# Minibinder design against a Madurella peptidyl-prolyl isomerase

Target, a peptidyl-prolyl cis-trans isomerase from Madurella, or possibly one domain of it: MGKDKGSKSGKDGKKGADKKGSKGGEESDAKKTTKLKGAQKVKVRHILCEKQSKSNEALERLRNGEKFDVVAKEMSEDKANRGGSLDWQSKGSLHADFEKVAFALQPSTIDKPVFEQVHTTFGYHIIMVEDRK

Starting design, a 65-residue minibinder: MTLIEKLAEMSDEELAEFGRNSEDAKMAFGRILSDFVLRQLRKRGYSKKVIRRVRRQIRKYRAKQ

The site combines the target's nonpolar L48, L86, L94, F98 and F122 with polar loop residues, including E77 to N81, H95 and T121. In the starting design, the binder's third helix (D24, M27, A28), its fourth helix (F36, R39, R44) and the loop between them (I32, L33) form most of the interface, joined by L3 from the first helix. Throughout, residues numbered up to 44 are the binder's, and those from 46 upward are the target's.

All structures and binding outcomes here come from computation, and none has been measured. The starting design is the first running best.

## The rim near target A96 and E50

The first variant pairs E23Q with Q40Y. In the binder, loop residue E23 only grazes the target's H95 and A96, and Q40, on the fourth helix, just reaches E50. The result is a predicted loss. Q23 finds no lasting partner, Y40 stays marginal, and R39 loses its hydrogen bond to the backbone of target E77. These small shifts offer no clear explanation.

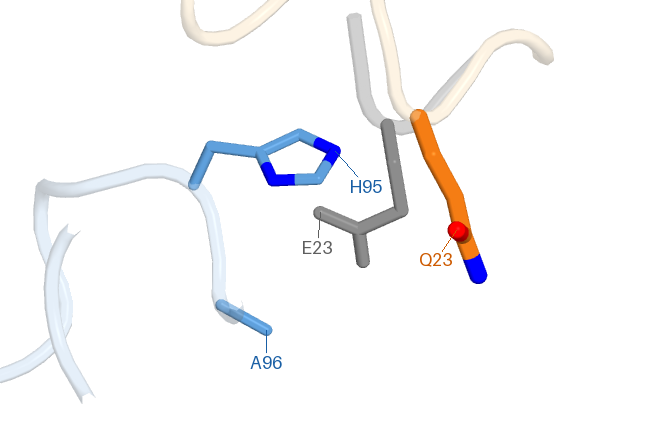
E23Q near target H95 and A96, with the old side chain in gray, the new one in orange and target residues in blue. The close-ups each come from a single predicted structure, whose polar contacts are dashed; only those that persist from model to model count as bonds in the text.

The next variant combines E23D, at the same rim position, with R39H, which replaces the arginine bonded to E77. It performs about as well as the running best in silico and is not adopted. D23 hydrogen-bonds to the backbone of target A96, K26 bonds to that of G92, and L33 reaches L48. However, H39 has no stable contact, I32 loses its backbone bond to K79, and F36 leaves D78. The changes may simply cancel.

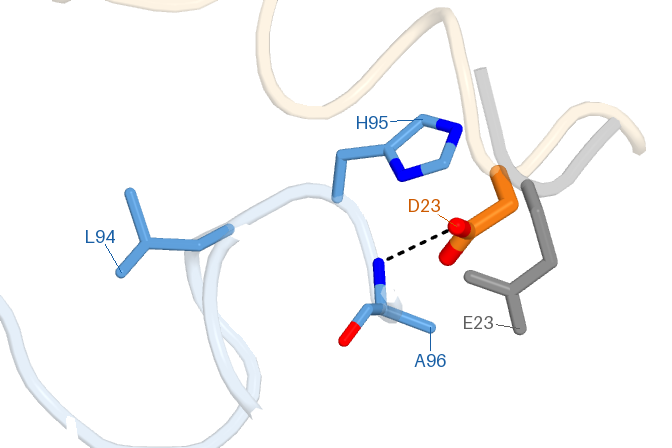
E23D beside target L94, H95 and A96.

## The helices around target F122

D24N and K26E both alter the third helix. D24 hydrogen-bonds to the target's H95 and T121 and rests against T121, while K26 skims G92, S93 and L94. This variant underperforms in silico, and its position on the target is uncertain. Asparagine keeps aspartate's shape but lacks its charge, which may weaken those bonds, although the charge reversal at 26 could also be responsible.

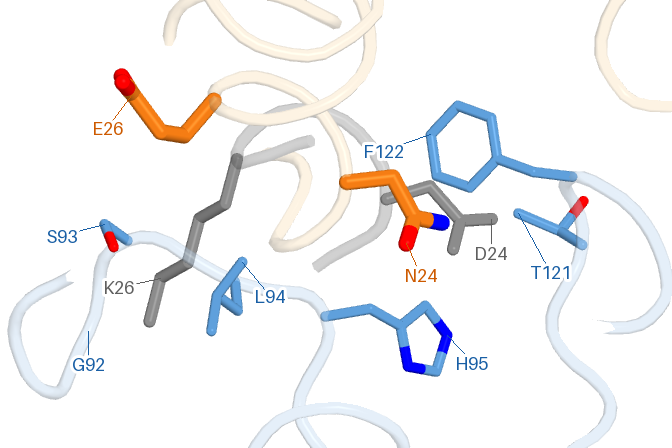
D24N and K26E with target G92 to H95, T121 and F122.

On the fourth helix, F36M comes with V37T. F36 lies against the target's L48, E77, D78 and F122, whereas V37 has no regular partner. A large predicted loss follows, with no reliable binding arrangement. A flexible methionine may be a poor substitute for a flat ring, and threonine could separately disturb the binder's helix.

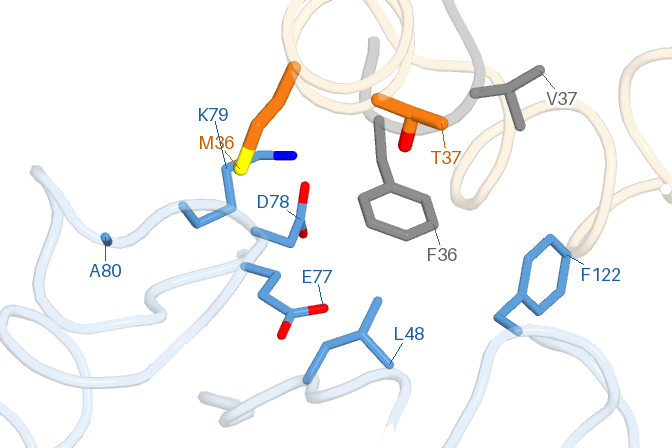
F36M and V37T, laid onto the earlier design's pose, with target L48, E77 to A80 and F122.

D24L and F36I replace the aspartate bonded to target H95 and T121 and the ring beside L48. The variant underperforms badly in silico and cannot be placed with confidence. Leucine's side chain cannot hydrogen-bond, and isoleucine is branched where phenylalanine is flat, so either replacement could spoil the fit.

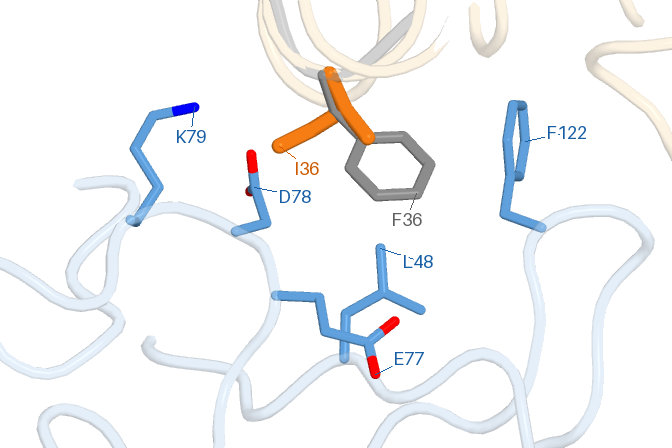
F36I, laid onto the earlier design's pose, with target L48, E77, D78, K79 and F122.

A28V enlarges a third-helix residue that sits against target F122, and Q40R adds positive charge at the position just reaching E50. The predicted loss is large, and no dependable pose emerges. Arginine near a glutamate looks reasonable on general chemistry, so crowding of F122 by valine is a plausible cause, though it is not tested alone.

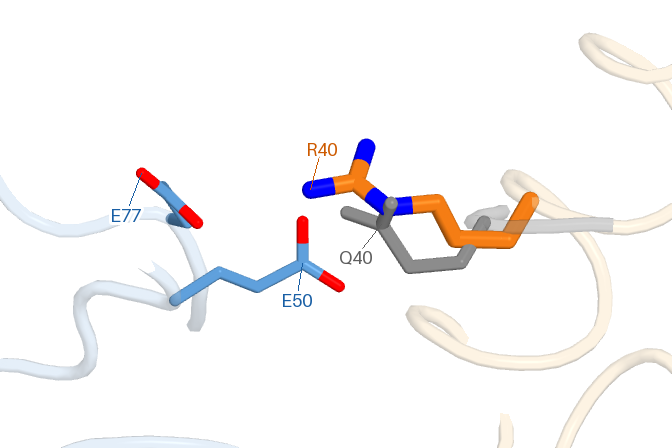
Q40R near target E50 and E77.

D24E lengthens the acid bonded to H95 and T121, while M27T shortens the methionine nestled among the target's L94, H95, F98 and F122. Together they strongly underperform in silico. The binding geometry is unresolved, but threonine probably leaves nonpolar space unfilled, and glutamate may overshoot the bonding partners of aspartate.

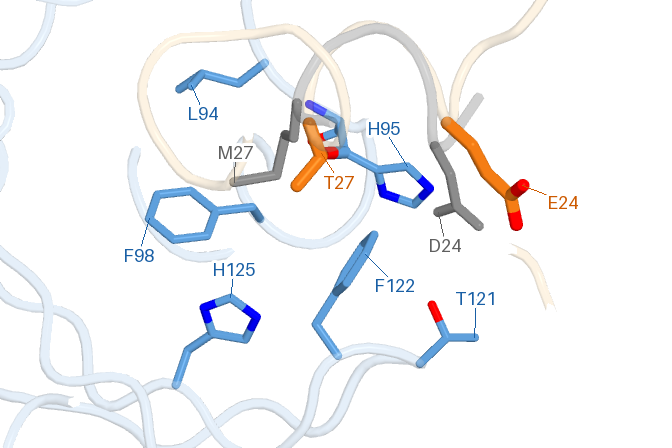
M27T and D24E with target L94, H95, F98, T121, F122 and H125.

M27G removes that same methionine side chain, and F36Q puts an amide in place of the ring that meets L48 and F122. The outcome is a large predicted loss, without a trustworthy pose. Both replacements probably give up nonpolar packing, and glycine also tends to destabilize helices.

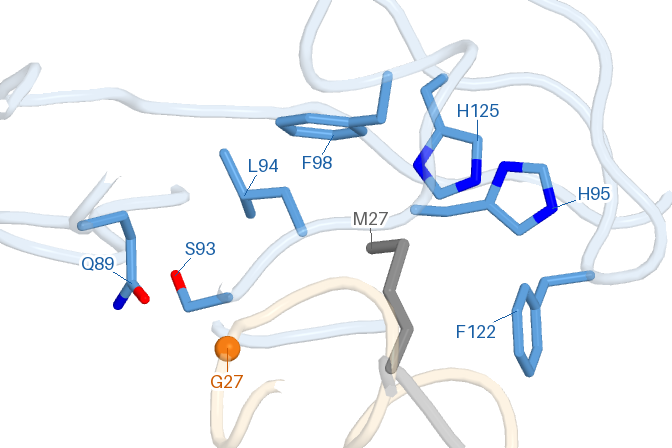
M27G, laid onto the earlier design's pose, with target Q89, S93, L94, H95, F98, F122 and H125.

## The connecting loop and its flanking helices

E23R and L33R introduce arginines at the rim near H95 and in the connecting loop, where L33 touches the target's D78 and F122. This variant falls far behind in silico, and its placement is unclear. Although D78 offers an opposite charge, R33 might have to bury its own beside F122. The effect of R23 cannot be separated from this.

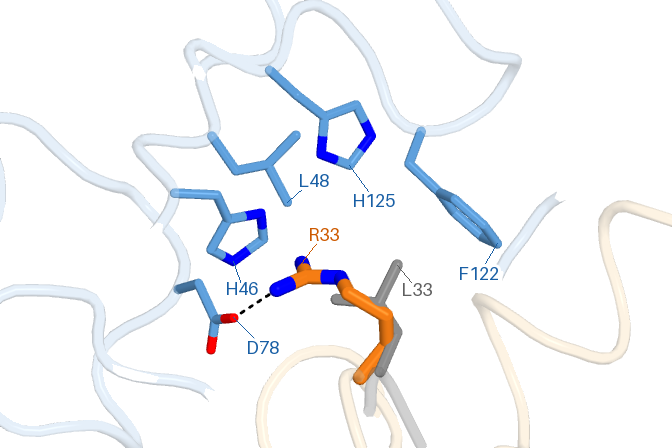
L33R with target H46, L48, D78, F122 and H125.

L3F enlarges the first-helix residue resting on target T121 and F122, and F36L trims the ring beside L48, E77 and D78. The pair brings a predicted loss and leaves the pose in doubt. Leucine preserves nonpolar character at 36, so shape may matter there as well, unless F3 is the cause.

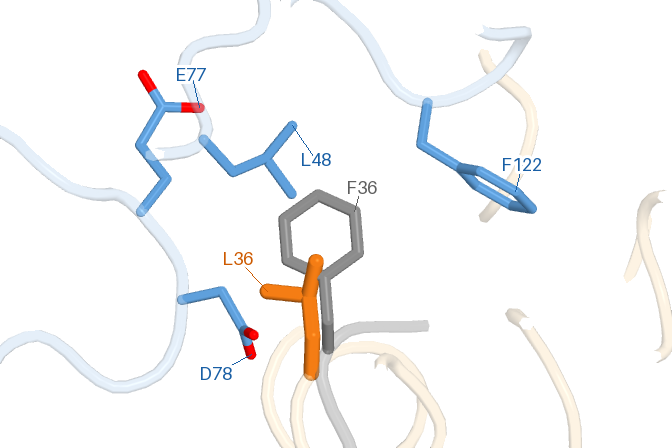
F36L with target L48, E77, D78 and F122.

E23V, at the rim, accompanies I32F in the loop. I32 contacts the target's L86, Q89 and L94, and its backbone hydrogen-bonds to K79. The variant underperforms in silico. F32 keeps L86 and Q89 but loses both L94 and the backbone bond, while V23 has no consistent contact and K26 gains a bond to the backbone of G92. The ring may be too bulky to sit as isoleucine does.

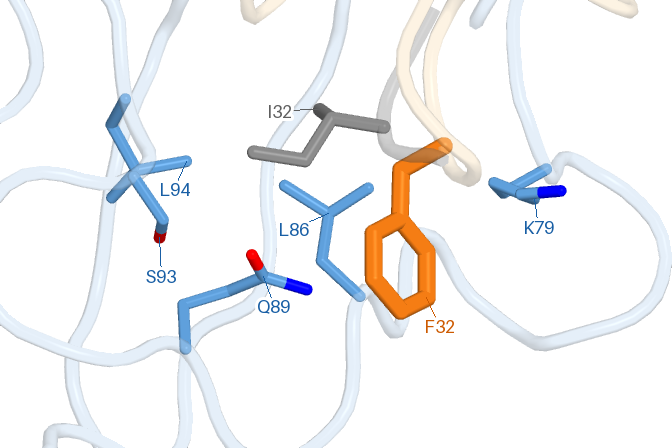
I32F with target K79, L86, Q89, S93 and L94.

M27Y puts a ring where methionine meets target L94, H95, F98 and F122, and F36M takes one away beside L48. A large predicted loss results, with no credible placement. Tyrosine may be too rigid and wide for that space, but F36M also appears in an earlier large loss and could suffice to explain this one.

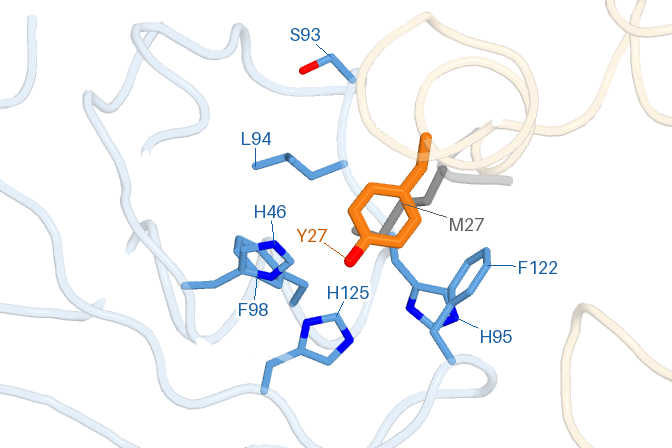
M27Y with target H46, S93, L94, H95, F98, F122 and H125.

L3W replaces the leucine on target T121 and F122, and I32P replaces the isoleucine that contacts L86, Q89 and L94 and bonds to K79. The variant far outperforms the running best in silico, and both replacements are carried forward. W3 and P32 keep their predecessors' packing partners, but the backbone at 32 now bonds to N81. Elsewhere, E23 bonds to the backbone of A96, K26 settles against S93, and R39 moves onto A80. The R39 bond to E77 and the R44 salt bridge with E50 disappear. Proline may hold the loop in a suitable shape, and tryptophan may cover its partners more fully, but their contributions are not separated.

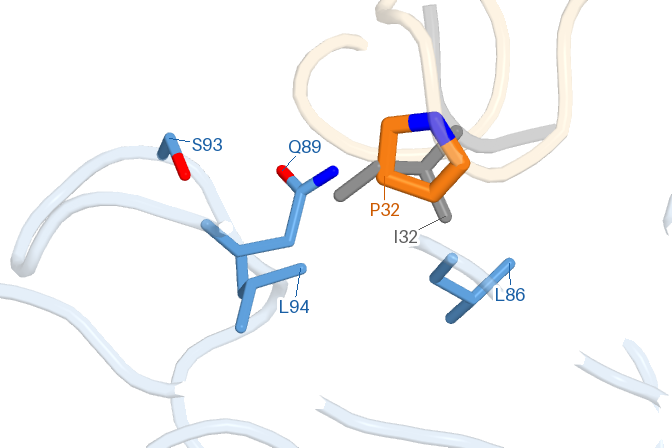
I32P with target L86, Q89, S93 and L94.

From this new running best, W3L restores leucine where tryptophan touches T121 and F122, and L33F enlarges the loop residue that now rests on F122 alone. The predicted loss is large. F33 reaches the target's H46, L86, F98, F122 and H125, and both F36 and V37 gain contact with F122. Yet L3 holds only F122, and D24 loses its bond to T121 and its packing on T121 and F122. The larger ring may shift the binder at the expense of D24, or the missing tryptophan may be the cause. Either way, wider contact does not ensure better predicted binding.

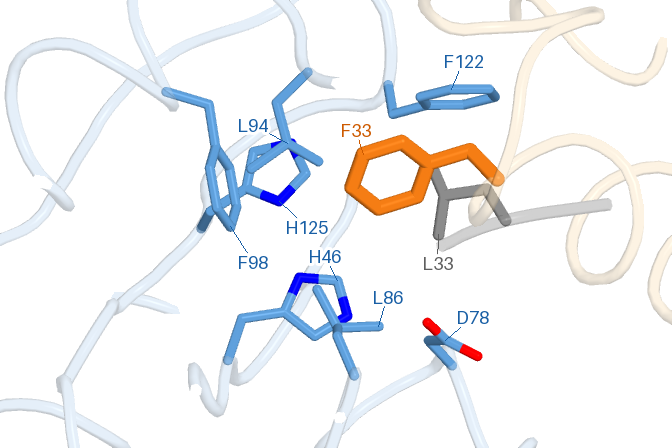
L33F with target H46, D78, L86, L94, F98, F122 and H125.

## The helix faces toward target S93 and E77

K26A shortens the lysine lying along target S93 and L94, and F36H changes the ring that now meets L48, E77 and D78. This gives a predicted gain, and the variant becomes the running best. A26 retains S93, while H36 packs against L48 and D78 and hydrogen-bonds to the backbone of E77. W3 lets go of T121, and E23 loses its bond to A96. Histidine plausibly suits this partly polar spot by keeping a flat ring and adding a bonding group. Alanine may also help by stabilizing the third helix.

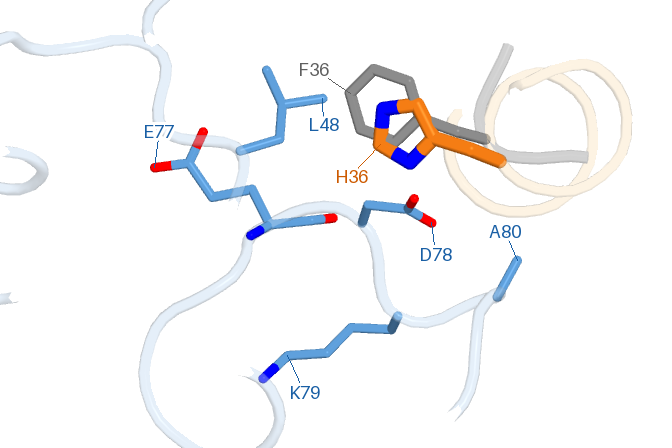
F36H with target L48 and E77 to A80.

W3I replaces the tryptophan on target F122, and H36K replaces the histidine that touches L48 and D78 and bonds to E77. The variant underperforms by a wide margin in silico, and its pose is unreliable. Lysine might seem suited to the nearby acids, but the histidine's bond is to backbone, and a flexible chain probably cannot reproduce its packing. Losing the ring at 3 may add to the cost.

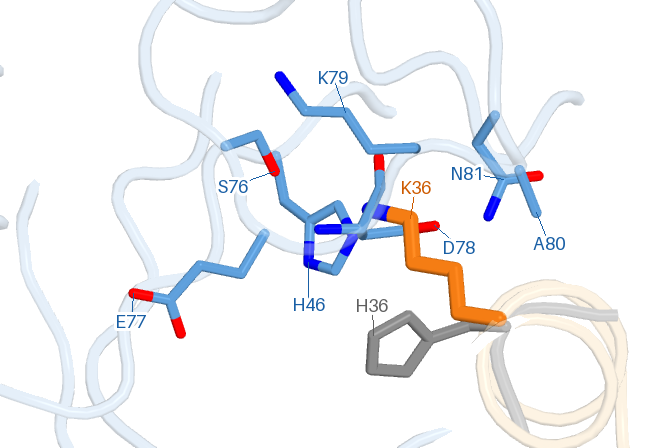
H36K, laid onto the earlier design's pose, with target H46 and S76 to N81.

P32Y changes the proline that contacts the target's L86, Q89 and L94 and bonds through its backbone to N81. With it, R39N shortens the arginine lying on K79 and A80. The pair produces a large predicted loss and no convincing arrangement on the target. Tyrosine probably frees the loop while adding awkward bulk, consistent with the earlier phenylalanine at 32, and asparagine may fall short of arginine's partners.

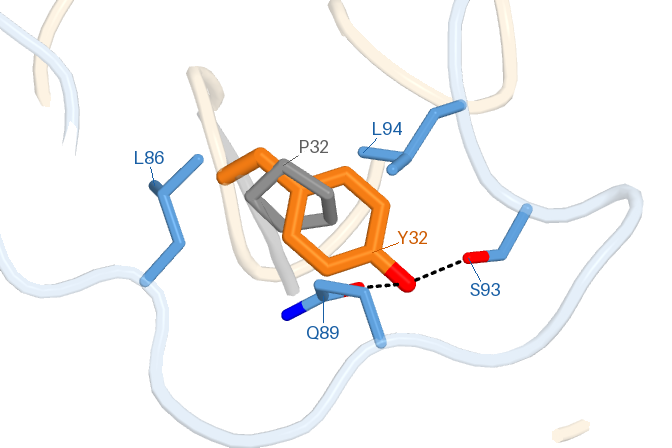
P32Y with target L86, Q89, S93 and L94.

## What the target wants from a binder

The best design overall carries L3W, K26A, I32P and F36H. It shows a large predicted gain over the start, and its modelled interface is confident.

Its sequence: MTWIEKLAEMSDEELAEFGRNSEDAAMAFGRPLSDHVLRQLRKRGYSKKVIRRVRRQIRKYRAKQ

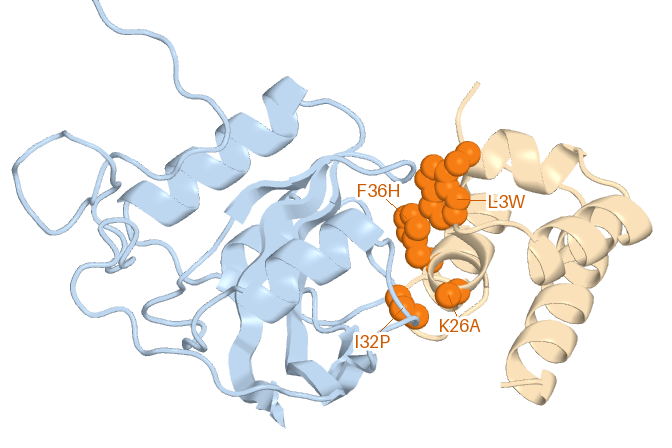
The whole final complex, with the target in pale blue, the binder in pale orange and the side chains that differ from the start as orange spheres.

The predictions favor a binder that surrounds target F122 with nonpolar side chains: tryptophan at 3, methionine at 27, alanine at 28 and leucine at 33. M27 also reaches L94, H95 and F98, and aspartate at 24 adds a hydrogen bond to T121. Position 32 appears to need a compact residue against L86, Q89 and L94, with proline in the best design. Position 36 appears to need a flat ring beside L48 and D78, and histidine there can also bond to the E77 backbone. At the edges, alanine at 26 is enough to touch S93, R39 lies on K79 and A80, and the salt bridge to E50 seems dispensable.

The predictions argue against large rings at 27, 32 and 33, added bulk at 28, positive charge at 33, shortening M27, replacing D24, and non-aromatic residues at 36. Because every variant changes two positions, these preferences remain inferences, best supported where several different pairings agree.